A tryptophan, its broad ring projecting from a β-strand, is the most distinctive residue of this site on phospholipase D from Pseudomonadota. The binder is a 78-residue minibinder. Every structure and outcome here is a computed prediction, untested by experiment.

Target sequence: MLKAICTARHSVHLSAYSFTSPAIVQALIDAHRRSVDVAVVADRKSNLVEDRSGKGRIALDLLSGAGVGVRTIDVYPIHHDKFMVIDGESVETGSFNFTTSAARYNSENAVVMWHVPMVAQAYQQHWQSRFNQGRPWSGQASN

Starting binder: DPNYITVELYFREKGKYHEIEIELDKKEIDLDFSGIAKGINAKLKEKGYKLVLKPDEDEVSMVLKDPNGEENPLKNYN

Backbone model:
């Protein structure tokens, strides 16, 4: 996860279910500060309603506050995506959520395909469709 | 290497993390989903694994099958 974000030179487009990890948040902010086009679409219900810890809201607020494009999506019963598209040509996908627990304690299965534009374009089209259906997140302005 | 596609697979088996790295020569495969999937699976077949790619507009998923035919899901619903 962190390796792929650190290698990004042009874009990181991330589609997430549960998104609370401070380490992933910092990696995305660092990429944004390198002038990488960073954008995230995350499941609204999981991160803003079901997450009693408040960590999901904090994660999204930190990203938005740093200038990362953040949207939440609620038009599907569950937005269960767990992937990122790197530079429009590489993909990481797998069984993991972007949480501290998933990174440290859970069993994870992941595939990273480097420099495969045809596969990356399919993931990018999916990501773009979901991002377009999301609502911008800027903390206090829920729309 | 710009002439190669690199695929990294990470999975847990019997409590241990495993990493498989596959390199596909772009000259030897079709650069579409079918050609890439065939190339990956040709390399995995010797180890008894199979990767199934399901890219479409509504769902993008992959399934790793181990030597016993059991699925080792690359998509976690929990």
């Amino acid at each position: 996860m962190l390796k792929a974000i650190c290698t990004a030179r042009h874009s990181v487009h991330l589609s997430a279910y549960s998104f609370t990890s401070p380490a992933i948040v910092q990696a995305l902010i660092d990429a944004h500060r390198r002038s990488v086009d960073v954008a995230v679409v995350a499941d609204r219900k999981s991160n803003l309603v079901e997450d009693r810890s408040g960590k999901g809201r904090i994660a999204l607020d930190l990203l938005s506050g740093a200038g990362v494009g953040v949207r939440t999506i609620d038009v599907y019963p569950i937005h269960h995506d767990k992937f990122m598209v790197i530079d429009g040509e590489s993909v990481e996908t797998g069984s993991f959520n972007f949480t501290t627990s998933a990174a440290r304690y859970n069993s994870e299965n992941a595939v990273v395909m480097w420099h495969v534009p045809m596969v990356a374009q399919a993931y990018q089209q999916h990501w773009q469709s979901r991002f377009n259906q999301g609502r911008p997140w800027s903390g206090q302005a829920s729309n | 290497d710009p002439n190669y596609i690199t695929v990294e697979l990470y999975f847990r088996e019997k409590g241990k993390y495993h990493e498989i790295e596959i390199e596909l020569d772009k000259k030897e495969i079709d650069l579409d989903f079918s050609g890439i999937a065939k190339g990956i699976n040709a390399k995995l077949k010797e180890k008894g694994y199979k990767l199934v790619l399901k890219p479409d507009e509504d769902e993008v998923s992959m399934v790793l099958k181990d030597p016993n035919g059991e699925e080792n899901p690359l998509k976690n619903y929990n």

The binder's first strand pairs with the target's strand: Thr6, Glu8 and Tyr10 form backbone hydrogen bonds with target Trp114, Val112 and Ala110. Between them, binder Val7 and Leu9 rest on target Met113 and Val111. Each round mutates the working design, meaning the best binder so far, and only improvements carry forward.

Problem 1. Is binding preserved in the p.Glu57Met/p.Ser61Tyr variant?

Solution. Yes, it is essentially preserved in the prediction. Loop residue Glu57 only grazes target His126 and Arg130, as fourth-strand Ser61 does target Tyr123. Neither replacement keeps a steady contact, suggesting that these positions contribute little.

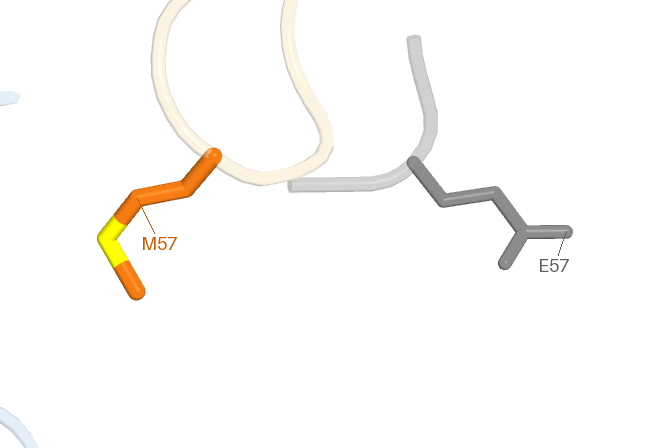
Close-up of p.Glu57Met, old binder overlaid on the new pose, with the old side chain gray and the new orange; target residues, blue elsewhere, are too distant to appear. Only one of the repeated predictions is pictured each time, with dashes for its possible hydrogen bonds; a bond that most other predictions lack is treated as absent in the text.

Problem 2. How does p.Glu8Ile/p.Leu74Val compare with the working design in affinity?

Solution. It is predicted to fall short, and has no reliable pose. Isoleucine cannot reproduce Glu8's salt bridge to target Lys3 or its hydrogen bond to target Trp114. Valine shortens fifth-strand Leu74, which lies against target Asn109 and Val111. Either change could be responsible.

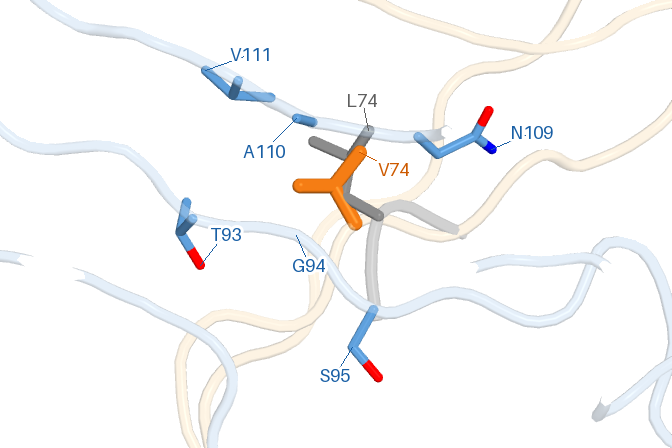
Mutation p.Leu74Val near target Ser95, Asn109 and Val111.

Problem 3. Does p.Glu8Asp/p.Phe33Met/p.Pro73Asn lose affinity?

Solution. No, it gains predicted affinity and becomes the working design. Asp8 keeps the hydrogen bonds to target Val112 and Trp114 but drops the salt bridge. In the helix, Phe33 meets target Val119 and Ala122, whereas Met33 reaches target Met113, Val119 and Tyr123, perhaps because a flexible chain fits this hydrophobic patch. Asn73 loses proline's backbone bond to target Asn109. The pose shifts, and no single mutation can be credited.

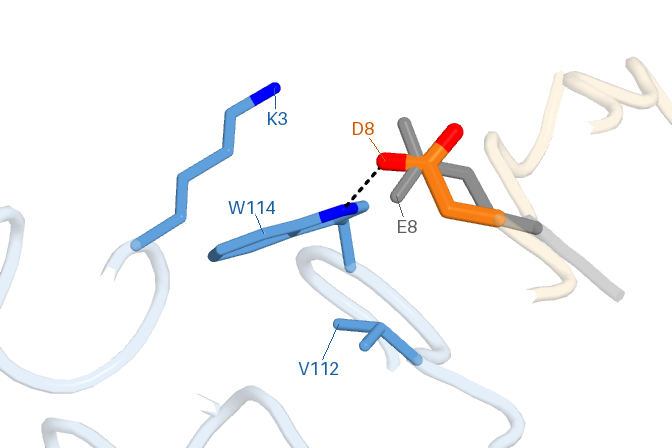
Mutation p.Glu8Asp beside target Lys3, Val112 and Trp114.

Problem 4. What is the net effect of p.Tyr10Gln/p.Ile36Ala/p.Glu70Gln on binding?

Solution. A large predicted loss, with no dependable pose. Tyr10 covers target Ala110 and Val112, and helix residue Ile36 contacts target Met113. Both replacements remove nonpolar surface, a likelier cause than changing Glu70, which lacks a steady contact.

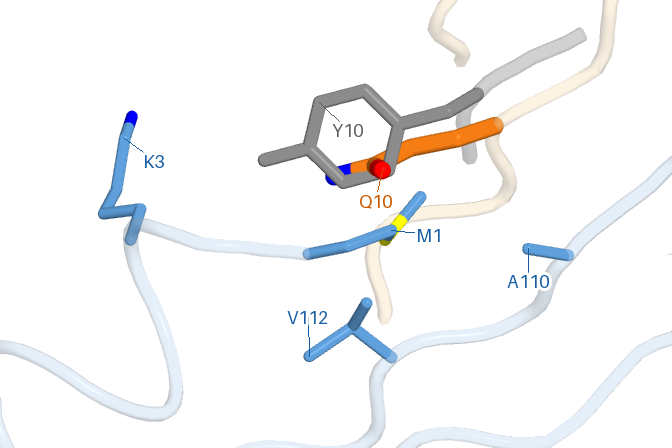
Mutation p.Tyr10Gln near target Ala110 and Val112.

Problem 5. Does p.Ile5Asn/p.Arg12Lys/p.Tyr77Trp improve binding?

Solution. No, a severe regression is predicted, and the pose is uncertain. Polar asparagine may suit target Val116 less well than Ile5 does, and lysine may miss Arg12's hydrogen bond to the backbone of target Ala103. Tyr77 has no stable contact to lose.

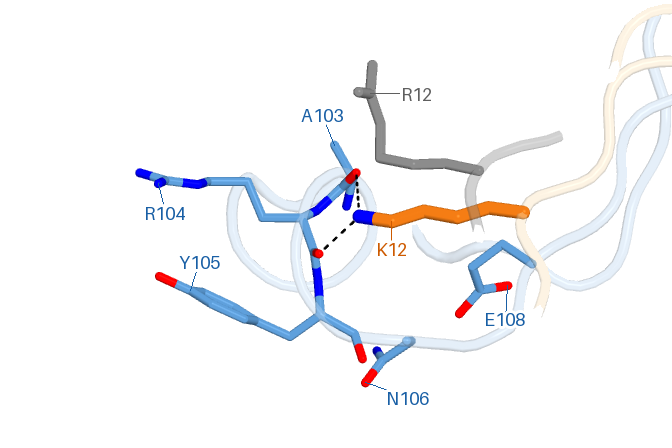
Mutation p.Arg12Lys near target Ala103 and Glu108.

Problem 6. What is the expected effect of p.Arg12Met/p.Met33Phe/p.Asn72Trp?

Solution. It is expected to diminish binding greatly, leaving no trustworthy pose. Methionine cannot make Arg12's side-chain bond to target Ala103, Phe33 reverses an accepted mutation, and tryptophan adds bulk where Asn72 skims the target loop around Asn109. Their effects cannot be separated.

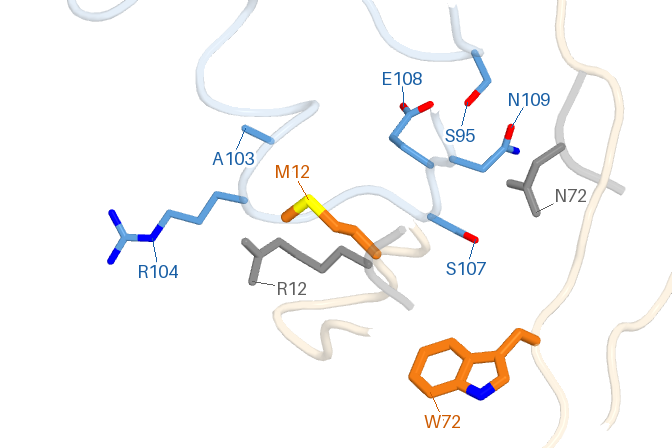
Mutations p.Arg12Met/p.Asn72Trp near target Ala103, Glu108 and Asn109.

Problem 7. Is binding preserved with p.Phe11Trp/p.Leu64Phe/p.Leu74Ala?

Solution. Yes, predicted binding is about the same, so the working design stays. Trp11 and Phe64 lean on target Asn109 like their predecessors, and Phe64 adds a backbone bond there and contact with target Val111. Ala74 gives up only a faint contact. The pose shifts, and the added contacts bring no evident gain.

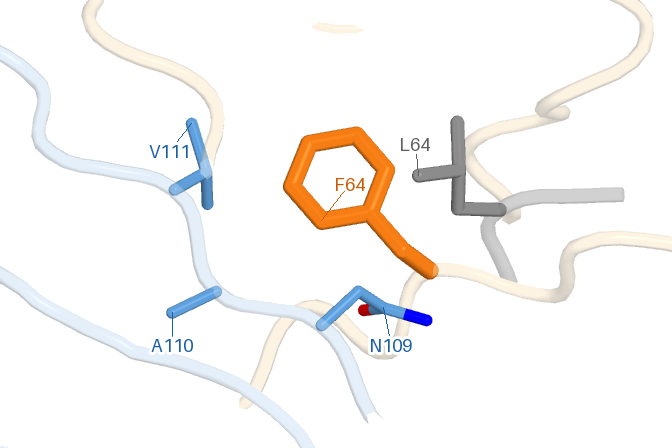
Mutation p.Leu64Phe beside target Asn109, Ala110 and Val111.

Problem 8. How does the affinity of p.Asp8Ile/p.Tyr10Phe compare with the working design's?

Solution. It falls far short in the prediction, without a reliable pose. Ile8 cannot make aspartate's hydrogen bond to target Trp114, while Phe10 keeps the ring but lacks the hydroxyl. Isoleucine at position 8 has now accompanied two losses, hinting that polarity matters there.

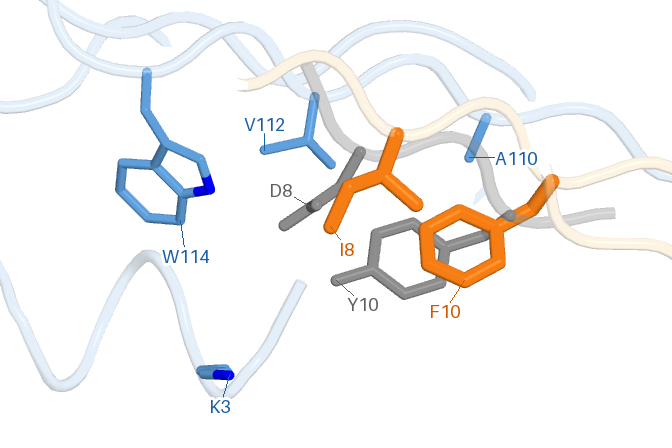
Mutations p.Asp8Ile/p.Tyr10Phe near target Ala110, Val112 and Trp114.

Problem 9. Does p.Asp32Asn/p.Ile36Thr/p.Tyr77Phe lose affinity?

Solution. Yes, much predicted affinity is lost, and placement becomes uncertain. Asp32 only brushes target Val119, and Tyr77 has no steady partner. Suspicion falls on Ile36, whose contact with target Met113 again passes to a smaller, less hydrophobic residue.

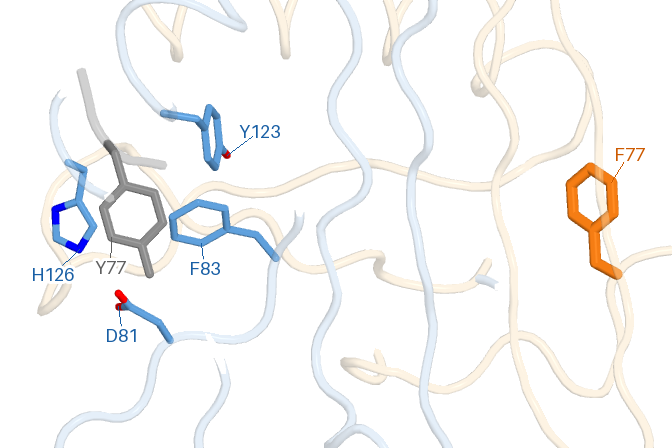
Mutation p.Tyr77Phe, overlaid on the earlier pose, near target Phe83, Tyr123 and His126.

Problem 10. What net effect does p.Thr6Ile/p.Lys75Trp have?

Solution. A large net loss in computed binding, with no convincing pose. Thr6 pairs with target Trp114 and lies against it, while Lys75 makes no lasting contact. Isoleucine could keep that backbone pairing, so the contacts leave this loss unexplained.

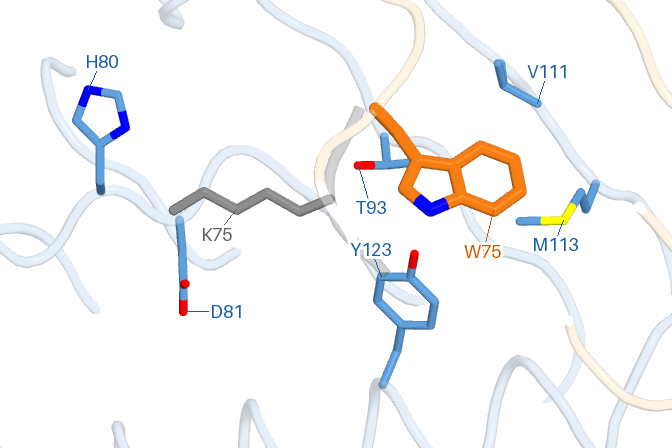
Mutation p.Lys75Trp near target Thr93, Val111 and Tyr123.

Problem 11. Does p.Arg12Asn/p.Lys75Gly represent an improvement in binding?

Solution. Yes, a predicted improvement, and both mutations carry forward. Arg12 bonds to the backbone of target Ala103 and Glu108; Asn12 instead nestles against target Ser107 and makes a backbone hydrogen bond to target Asn109. Gly75 newly grazes target Thr93, Gly94 and Ser95. The pose shifts, possibly because the smaller residues together let the binder settle closer.

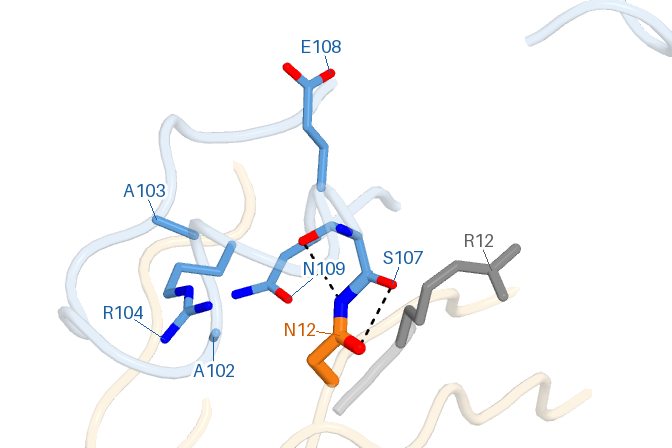
Mutation p.Arg12Asn near target Ala103, Ser107 and Asn109.

Problem 12. In brief, what effect is expected from p.Tyr77Val/p.Asn78His?

Solution. It is expected to enhance binding, and becomes the working design. At the binder's tail, Tyr77 by now rests on target Tyr123, which Val77 hardly reaches. Asn78's hydrogen bond to target His126 gives way to His78 packing against target Phe83, Tyr123 and His126. A ring plausibly suits this aromatic cluster, though valine may also contribute.

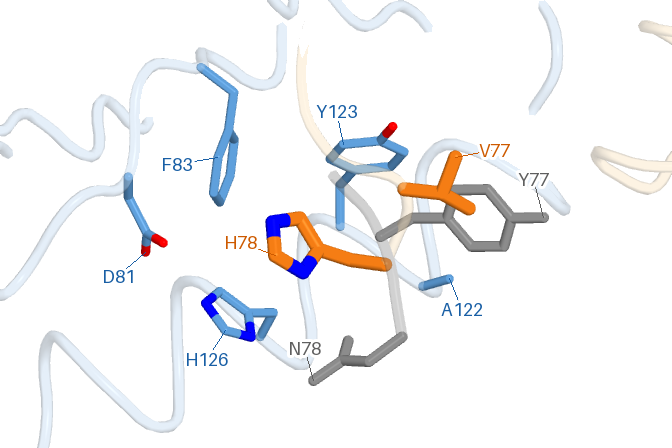
Mutations p.Tyr77Val/p.Asn78His beside target Phe83, Tyr123 and His126.

Problem 13. Is binding preserved in p.Val7Phe/p.Leu9Arg/p.Met62Phe?

Solution. No, predicted binding is sharply reduced, with no dependable pose. Val7 sits on target Met113, and Leu9 and Met62 on target Val111. Two rings and a charge probably fit poorly in this hydrophobic seam.

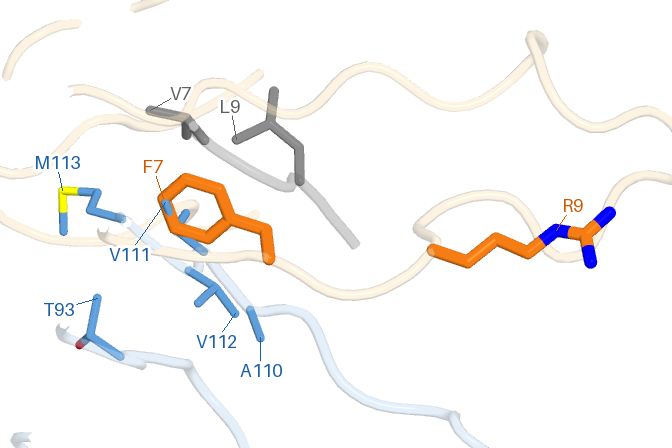
Mutations p.Val7Phe/p.Leu9Arg, overlaid on the earlier pose, near target Val111 and Met113.

Problem 14. How does p.Leu9Ile/p.Asn76Lys compare in affinity?

Solution. It closely matches the working design in the prediction and is not adopted. Ile9 touches target Val111 more lightly than leucine. Lys76 keeps the backbone bond to target Tyr123 but loses that to target Thr93. A new backbone bond between binder Leu74 and target Gly94 may compensate.

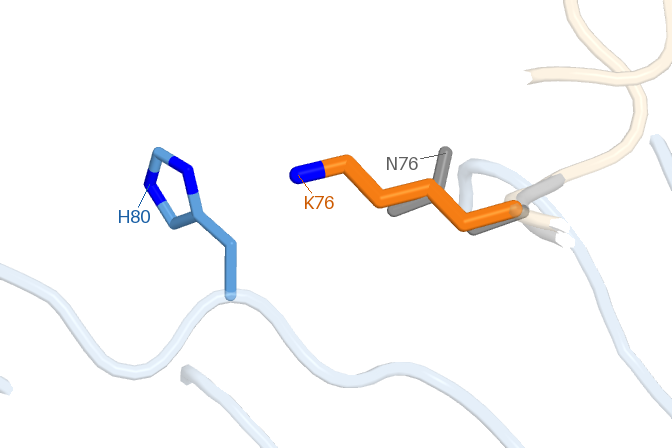
Mutation p.Asn76Lys near target His80.

Problem 15. Does p.Phe11Leu/p.Met62Tyr/p.Leu74Val lose affinity?

Solution. Yes, modelled affinity is lost. Leu11 still meets target Asn109, but Tyr62 leaves target Val111 for Met113 and Tyr123, and Val74 leaves target Asn109 and Val111 for Thr93 and Gly94. In the shifted pose, binder Met33 also loses target Met113. Contacts gained elsewhere apparently do not make up for these losses.

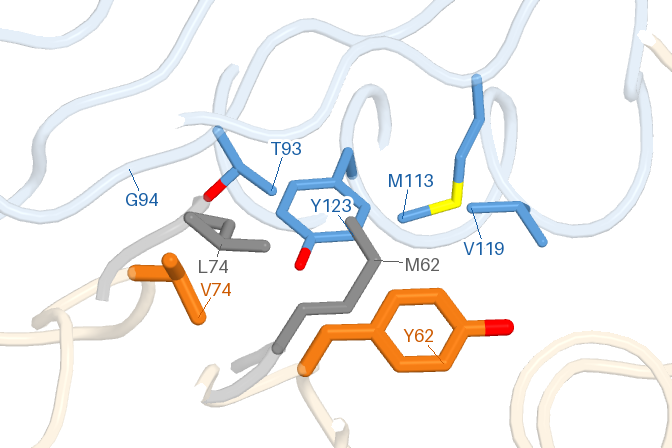
Mutations p.Met62Tyr/p.Leu74Val, old binder overlaid on the new pose, near target Thr93, Met113 and Tyr123.

Problem 16. What is the net effect of p.Val7Arg/p.Gly75Leu?

Solution. A large loss in predicted binding, with no reliable pose. Arginine brings a long, charged chain to Val7's spot on target Met113, and leucine adds bulk where Gly75 approaches target Thr93, Gly94 and Ser95. Either could disrupt the fit.

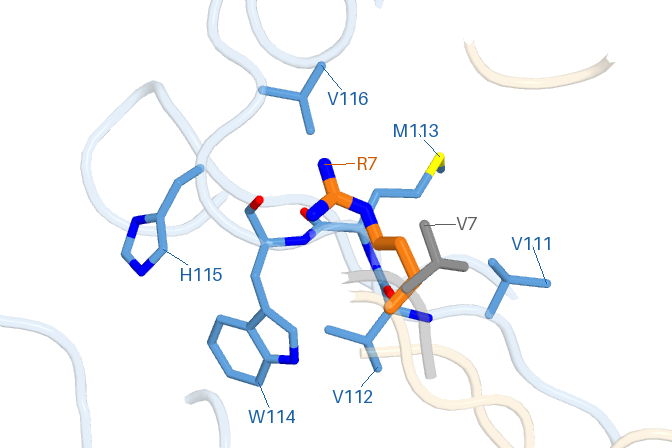
Mutation p.Val7Arg, overlaid on the earlier pose, near target Met113 and Val116.

Problem 17. Does p.Val7Arg/p.Tyr10Asn/p.Leu31Thr improve binding?

Solution. No, a major regression is predicted, in a different pose. Val7's contact with target Met113 and Tyr10's with target Ala110 and Val112 disappear, suggesting that the strand pairing is disrupted. Loop position 31 stays marginal, just brushing target Met118.

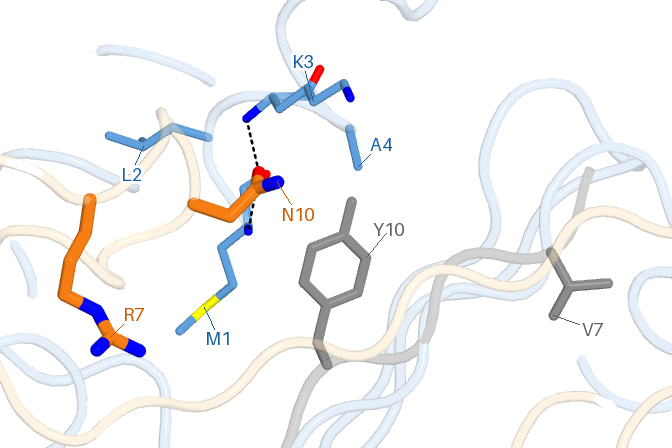
Mutations p.Val7Arg/p.Tyr10Asn, old binder overlaid on the new pose, near target Met1, Leu2, Lys3 and Ala4.

Problem 18. What effect should be expected from p.Asp8Ser/p.Asn72Arg?

Solution. Essentially no effect on binding is expected, and the working design stays. Ser8 retains the hydrogen bonds to target Val112 and Trp114, so a negative charge seems dispensable. Arg72 turns a glancing contact with target Asn109 into packing. Binder Leu74 gains hydrogen bonds while binder Asn12 and Asn76 lose some, perhaps an even trade.

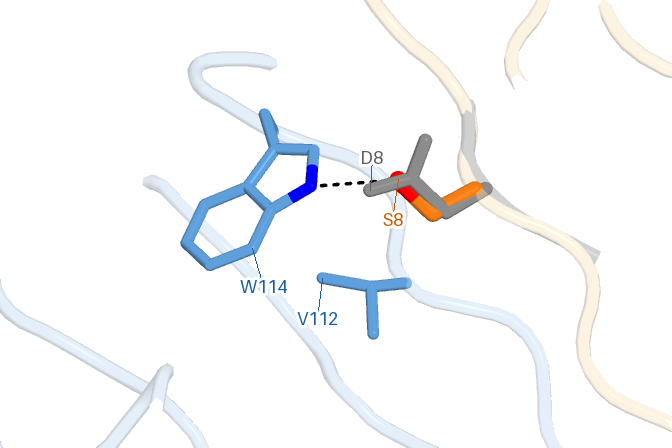
Mutation p.Asp8Ser beside target Val112 and Trp114.

Problem 19. Is binding preserved with p.Ile5Tyr/p.Val7Gly/p.Tyr10Ser?

Solution. No, it is greatly reduced in the prediction, and the pose is uncertain. Tyrosine enlarges the residue facing target Val116, glycine removes the side chain on target Met113, and serine removes the ring over target Ala110 and Val112. Together they probably undermine the first strand's packing.

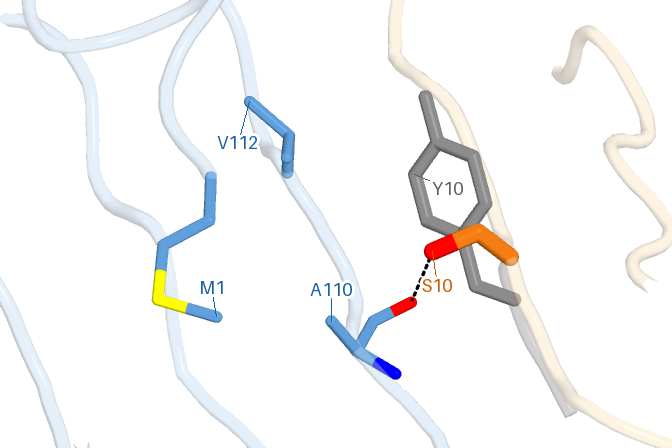
Mutation p.Tyr10Ser near target Met1, Ala110 and Val112.

The best design is that of round 12, carrying p.Glu8Asp/p.Arg12Asn/p.Phe33Met/p.Pro73Asn/p.Lys75Gly/p.Tyr77Val/p.Asn78His. It is predicted to bind far better than the start, with a confidently modelled interface.

Final binder: DPNYITVDLYFNEKGKYHEIEIELDKKEIDLDMSGIAKGINAKLKEKGYKLVLKPDEDEVSMVLKDPNGEENNLGNVH

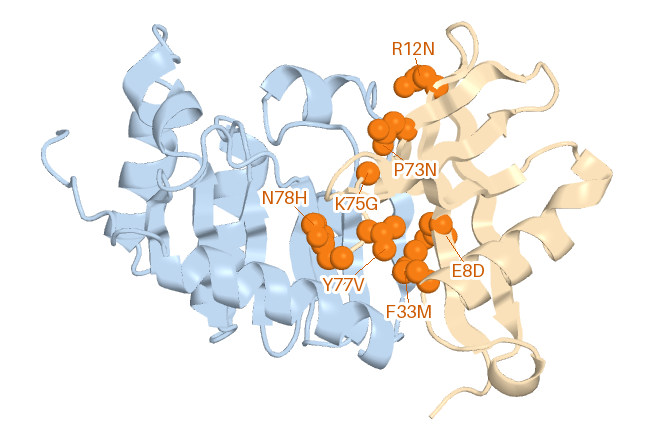
The final complex, with the target pale blue, the binder pale orange and side chains that differ from the start as orange spheres.

The predictions favor a binder whose first strand pairs with target Ala110, Val112 and Trp114. Along that strand they favor aliphatic side chains at binder positions 5, 7 and 9, facing target Val116, Met113 and Val111, with threonine at 6, a small hydrogen-bonding residue such as aspartate or serine at 8, and tyrosine at 10. Around this core, the favored combination has Asn12 by target Ser107, Met33 on target Met113 and Val119, Met62 and Leu74 on target Val111, glycine at binder position 75, and His78 among target Phe83, Tyr123 and His126.

The predictions disfavor variants with charge at binder position 7 or 9, a ring or glycine at 7, isoleucine at 8, a replacement for Tyr10, a smaller residue at 36, a ring at 62 or a bulky hydrophobic residue at 75. Because every round changes several residues, each of these preferences is an inference from combinations.